The target was a SiaC family regulatory phosphoprotein domain-containing protein from Salinivirgaceae.

Target sequence: MSIYIHEPTSDLPSITLDSRTGTFEIGGTSFPEDAHEFFKPVLEWIDEFMEDPLDELCLCFKLTYYNTSSSKIIHTIFEKFEELYDKGYAITIEWYHDAEDEDMYESGLAYKERIDIPFEIIEM

Starting nanobody binder, numbered sequentially along its chain: QVQLQESGGGLVQPGGSLRLSCAASGSIVSIYMMGWYRQPPGKQREWVATILSSGRLRYADSVKGRFAISRDNAKNTVYLQMNDLKPEDTAVYYCNAIRKGAKSWGQGTQVTVSS

In silico complex, binder last:
């Protein structure tokens, strides 16, 4: 179990998954042509991490845009970590938005209403 | 098993304050975090505030600057100081605790903010 890093492009997000610190960060723009294929290594990394997770974890979302297929993947990621949260792991979520980005703020609110994990919405 | 008992709820006018308490007992040594959730009338339960075993504090956006979570380790009790209360803070407040292998909830305490 190691670090997974994806460097951002204009259409693809930055991704840092670090099993040593328990910090999972996704940021930038997510507009992949095939979200399932693009995120497959991310989901596989998470599944492997969940076999021996850290006791405390932070998921950080710093997205400026994402499409519908990425939204489904984000929901899948939240479902996986809710399973872990229900098993007694200390998980927190930070959802960032630019001050003028009402759409990203409302997107965070929508996810927050559907999950039990402590979910902080943070203005950048 | 961790047992949680909330107290301190009640009726208060807008602008007032209340302090909730959540006393933990049982297998408390391995608690990683404790927190407060609330369920407003007719709505789903929502997260309010969390204190981690590291001492880090987290707050929902709607309560930042008005609510403060704290812990008294000697009493195994977590507190929620609620200031500048508003009618929209009306809810049943639940305490929870996360320990290795388990998540526990209290039975809840009613907070009503009305003029």

All structures and outcomes described here were predicted by computation, not measured.

## Candidate 1: M33I and S54N

For the binder carrying M33I and S54N, predicted association was strongly disfavored relative to the parent sequence, here the starting nanobody. In CDR1, M33 had rested against target Y85, A90 and P118, while S54 in CDR2 only grazed target E56. No reliable binding arrangement emerged, leaving the cause uncertain, although M33 had more contacts to lose.

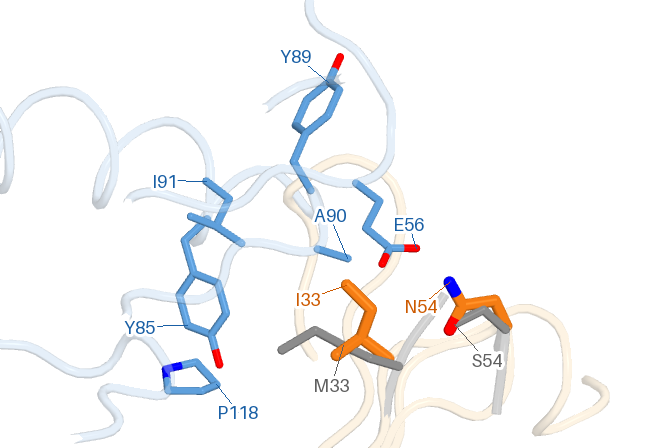
M33I and S54N overlaid on the parent pose near target E56, Y85, A90 and P118, with old side chains gray, new ones orange and target residues blue. The close-ups each come from a single predicted structure, whose polar contacts are dashed; some don't hold up in repeat predictions, and the text doesn't count them.

## Candidate 2: M33L and T50L

Adding M33L and T50L to the binder was expected to make binding much weaker. T50 in CDR2 had lightly touched target P118, which also met binder M33. Branched leucines at both positions may have crowded that proline, but the complex was too uncertain to show this.

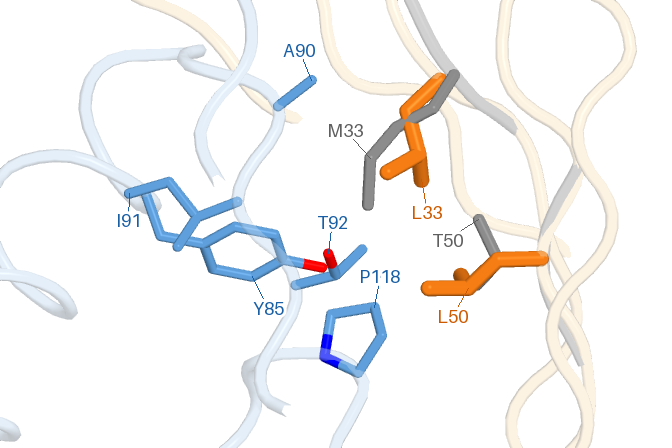
M33L and T50L overlaid on the parent pose near target Y85, A90 and P118.

## Candidate 3: R58F and K100R

With R58F and K100R, the binder was predicted to hold the target more tightly. In CDR2, F58 traded arginine's salt bridges to target E94 and E120 for packing against target T92, P118 and E120, and binder R56 took over the bridges.

In CDR3, K100 had made little contact. R100 formed salt bridges with target D52 and D55, hydrogen-bonded to the backbone of target P53 and lay against target Y89. Either replacement could have supplied the gain, and both entered the parent sequence.

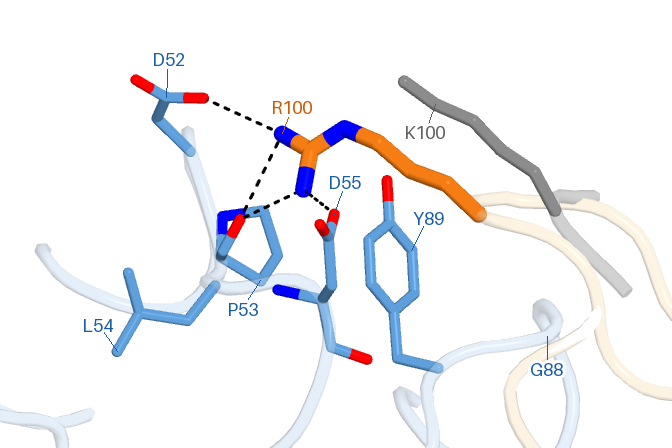
K100R beside target D52, P53, D55 and Y89.

## Candidate 4: M33G and I98V

Introducing M33G and I98V into the binder sharply decreased its predicted affinity. Both original side chains had touched target Y85, and I98 in CDR3 also met target G88 and Y89. Trimming them probably removed useful hydrophobic surface, although no dependable pose was found.

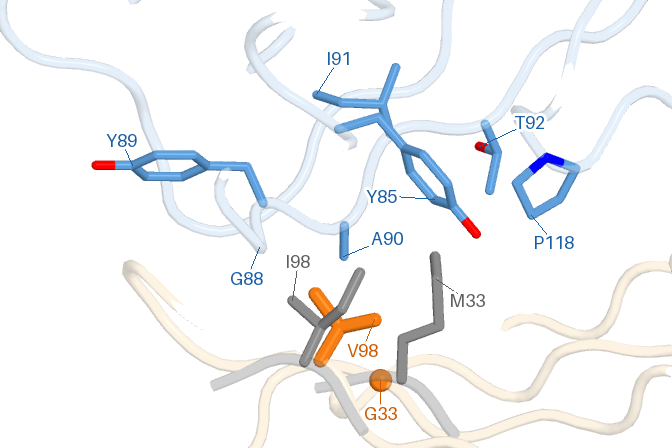
M33G and I98V near target Y85, G88, Y89 and P118.

## Candidate 5: Y32W and R56T

Compared with the parent sequence, Y32W and R56T produced much looser modelled binding. Binder Y32 in CDR1 had hydrogen-bonded to target D55, and binder R56 had paired with target E94 and E120. Threonine lacked the charge for those bridges and tryptophan added bulk, but the new contacts could not be established.

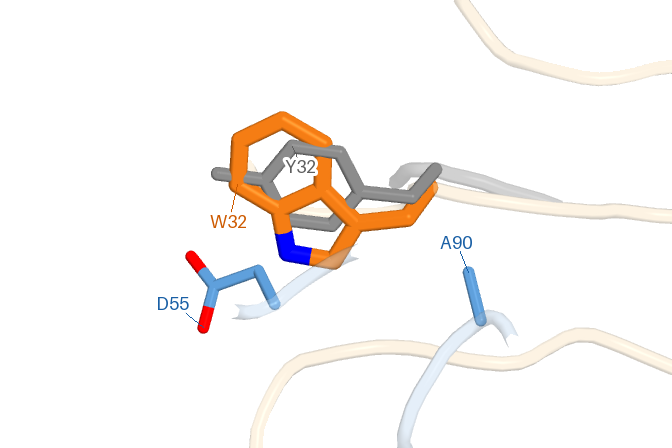
Y32W beside target D55 and A90.

## Candidate 6: I98V

The binder variant I98V showed a loss in computed affinity. Valine still touched target G88 and Y89 but, being one carbon smaller, no longer reached target Y85. Binder M33 also lost its packing against target Y85 and P118, suggesting that isoleucine helped seat the surrounding patch.

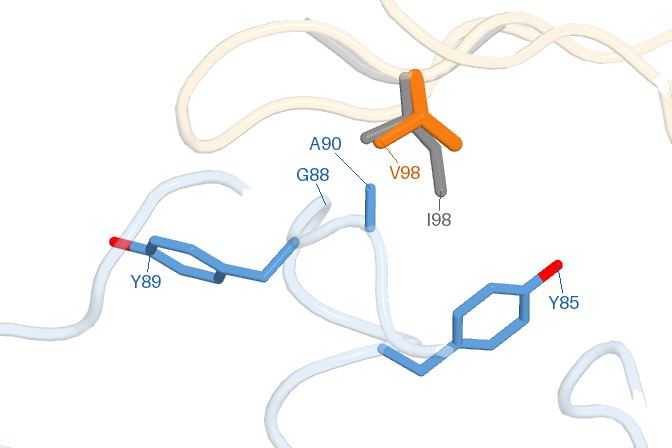
I98V among target Y85, G88, Y89 and A90.

## Candidate 7: I98S and R100K

For the binder carrying I98S and R100K, modelled association was far less favorable than for the parent sequence. Serine removed hydrophobic bulk facing target Y85 and Y89. Lysine kept the charge that had faced target D52 and D55 but lacked arginine's broad hydrogen-bonding group. Either could have mattered, and the binder could not be placed reliably.

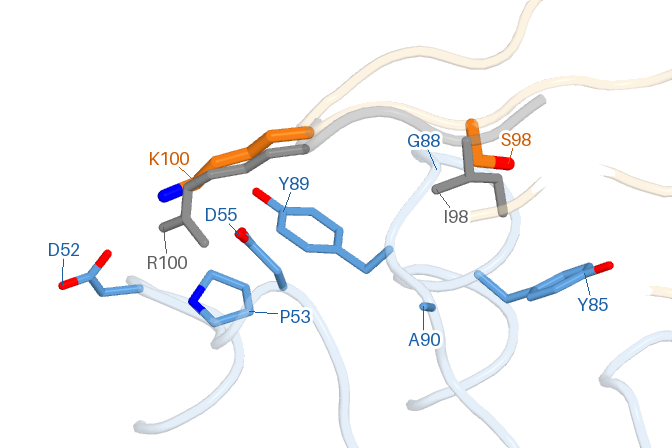
I98S and R100K near target D52, D55, Y85 and Y89.

## Candidate 8: Y32K and A102S

Adding Y32K and A102S to the binder was predicted to tighten binding. K32 kept tyrosine's packing against target D55 and exchanged its hydrogen bond for a salt bridge. In CDR3, position 102 only brushed target K87 and G88 before and after, while binder I98 gained contact with target A90. The new charge pair seemed the likelier cause, though it was not tested alone. Both replacements were carried forward.

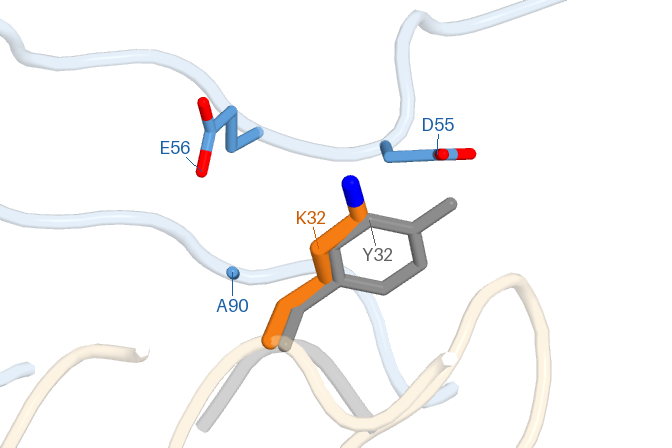
Y32K beside target D55, E56 and A90.

## Candidate 9: F58Y

With F58Y, the binder was expected to hold the target far more tightly. The ring stayed against target T92 and E120, left target P118, and gained packing and a hydrogen bond with target E94. Nearby, binder Y59 and D61 gave up target K112, the former bonding through its backbone to target E120 and the latter engaging target Y105. The added hydroxyl plausibly anchored the ring across these acidic strands. This candidate became the parent sequence.

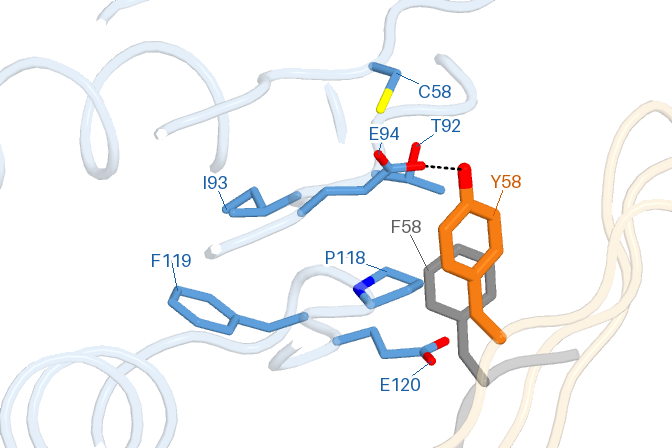
F58Y among target T92, E94, P118 and E120.

## Candidate 10: Y58Q

Introducing Y58Q into the binder greatly decreased its computed affinity. Glutamine still met target T92 and E120 but lost target E94, and the backbone bond from binder Y59 to target E120 disappeared. A flexible polar side chain apparently could not stand in for a hydroxyl held on a rigid ring.

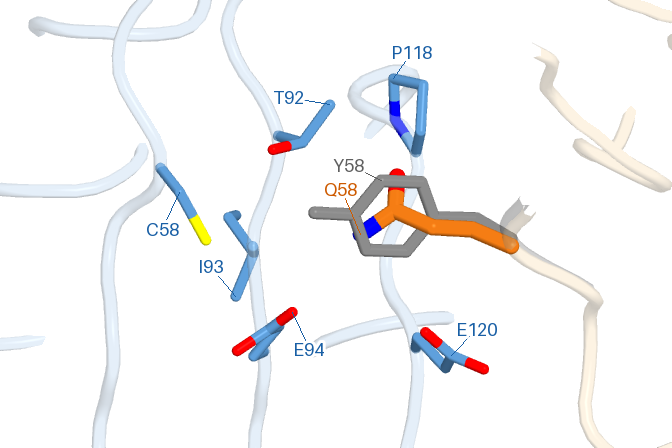
Y58Q near target T92, E94 and E120.

## Candidate 11: R56W and I98F

Relative to the parent sequence, R56W and I98F gave much looser predicted binding. The binder settled in a different pose. Its position 56 exchanged the salt bridge with target E94 for contact with target P118, and its F98 left the patch around target Y85 for target E56 and C58. The larger rings may not have fitted the original arrangement.

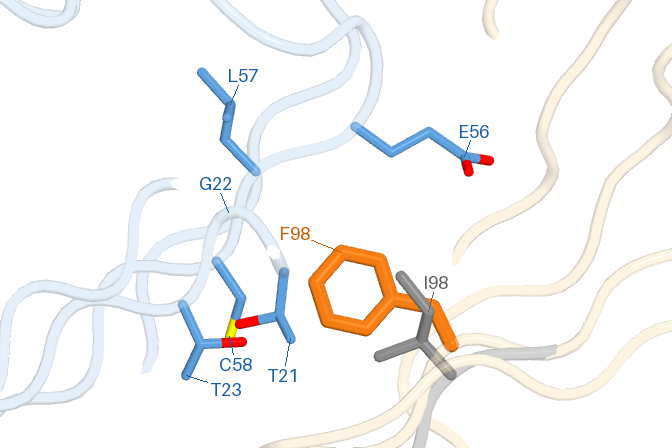
I98F near target E56, L57 and C58, with the parent binder overlaid on the new pose.

## Candidate 12: Y58F and G101P

The binder variant with Y58F and G101P showed a large loss in predicted affinity. F58 lacked the hydroxyl that had bonded to target E94. In CDR3, P101 lost glycine's backbone hydrogen bond to target G88, consistent with proline's constrained backbone and missing amide hydrogen. Because Y58F reversed the gain of candidate 9, it may have explained much of the loss.

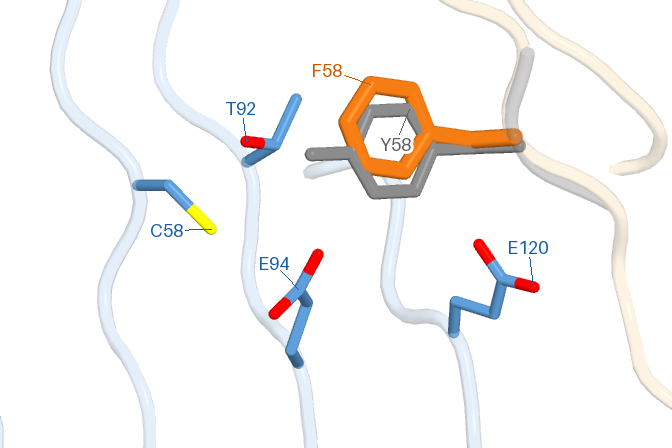
Y58F beside target T92, E94 and E120.

## Candidate 13: Y58R

For the binder carrying Y58R, computed association was strongly disfavored relative to the parent sequence. Restoring the original arginine recovered salt bridges to target E94 and E120 but sacrificed the ring's packing and the backbone bond from binder Y59. Even beside these glutamates, aromatic fit seemed to matter more than opposite charge.

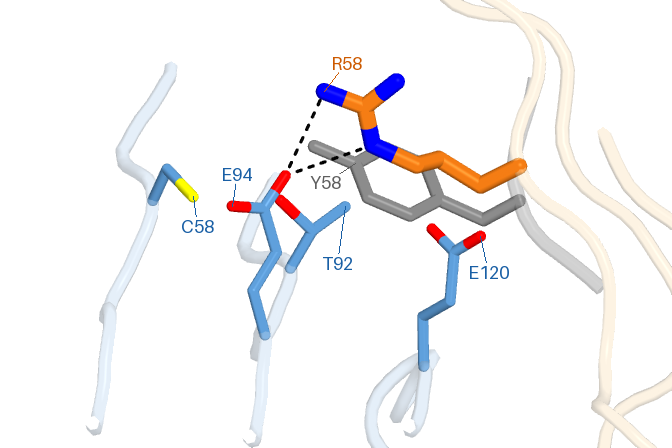
Y58R facing target T92, E94 and E120.

## Candidate 14: T50L and G101L

Adding T50L and G101L to the binder was predicted to weaken binding greatly. L50 kept threonine's contact with target P118, while L101 traded the backbone bond to target G88 for packing against target Y89. Binder M33 lost target P118, and binder framework residue Y37 lost target D116, suggesting that added bulk at either site disturbed the wider interface.

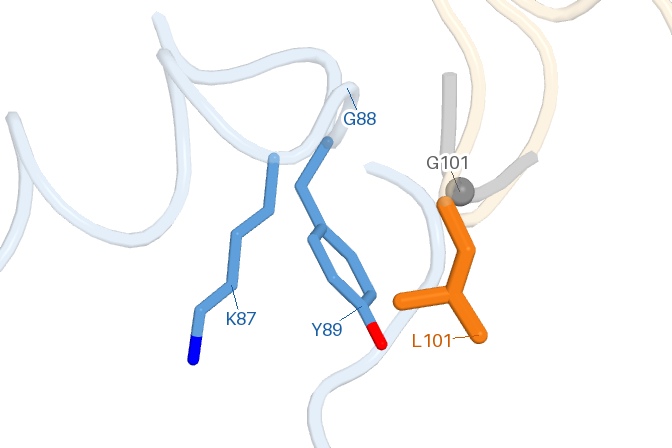
G101L beside target K87, G88 and Y89.

## Candidate 15: L52D and Y59W

With L52D and Y59W in CDR2, the binder was expected to hold the target far more weakly. L52 had only skimmed target T92, and binder Y59 had bonded to target E120 through its backbone. These contacts did not explain the loss, and no trustworthy pose emerged. Repulsion between the new aspartate and the target's acidic strands was one possibility.

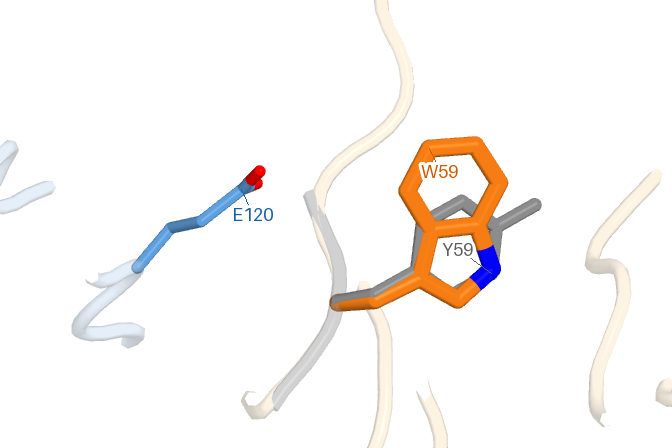
Y59W overlaid on the parent pose beside target E120.

## Candidate 16: I98S and R100Y

Introducing I98S and R100Y into the binder decreased its modelled affinity. S98 retained target G88 but lost target Y85, Y89 and A90, while binder position 100 shifted from target D55 to target Y89. Hydrogen bonds from binder N96 and G101 also vanished. The new ring apparently did not make up for the contacts lost along CDR3.

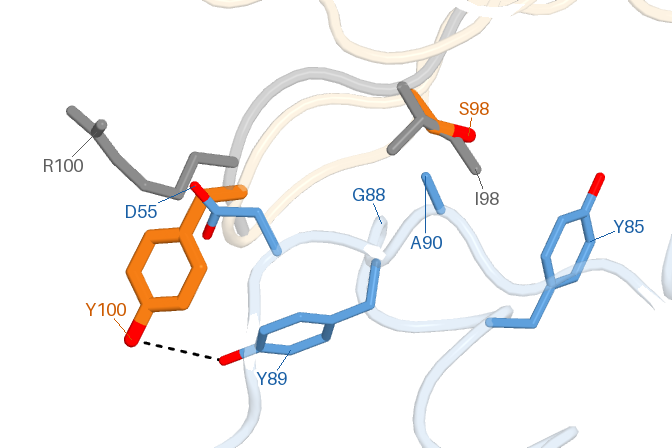
I98S and R100Y near target D55, Y85, G88 and Y89.

## Candidate 17: Y58V

Compared with the parent sequence, Y58V produced much looser computed binding. Valine touched only target E120, probably being too short to reach target T92 and E94. Binder R56 regained a salt bridge to target E120, but binder M33 and T50 both lost their packing against target P118.

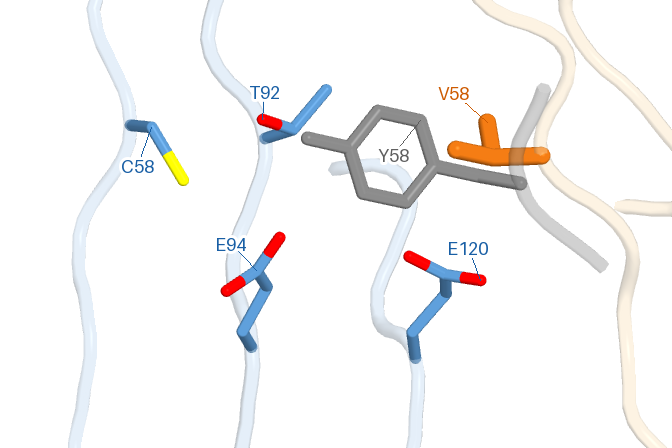
Y58V near target T92, E94 and E120.

## What the predictions favored

Candidate 9 was the best design, carrying Y32K, R58Y, K100R and A102S, and was predicted to bind far better than the starting nanobody.

Final sequence: QVQLQESGGGLVQPGGSLRLSCAASGSIVSIKMMGWYRQPPGKQREWVATILSSGRLYYADSVKGRFAISRDNAKNTVYLQMNDLKPEDTAVYYCNAIRRGSKSWGQGTQVTVSS

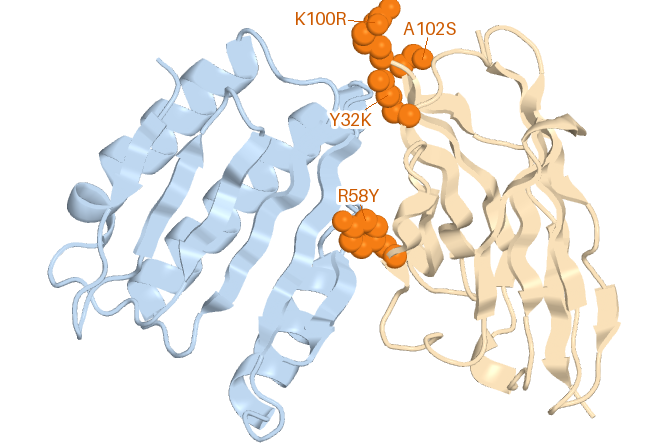
The final complex, with the target pale blue, the binder pale orange and side chains that differ from the start as orange spheres.

The predictions most clearly favored tyrosine at binder position 58, with its ring against target T92 and E120 and a hydrogen bond to target E94. They also favored isoleucine at 98, against target Y85 and G88 through A90. Positive side chains at binder positions 32 and 100 suited target D55, as arginine at 56 suited target E94, although this evidence came from paired replacements. The same caution applied to keeping binder M33 and T50 against target P118, and binder G101 against target G88. The binder's framework added contacts through Y37, R45, W47, D61 and K64, none of which was varied.

The predictions argued against removing the ring or hydroxyl at binder position 58, or shrinking the side chain at 98. Combinations that replaced M33 or R56, or enlarged positions 50, 98 or 101, also fared poorly.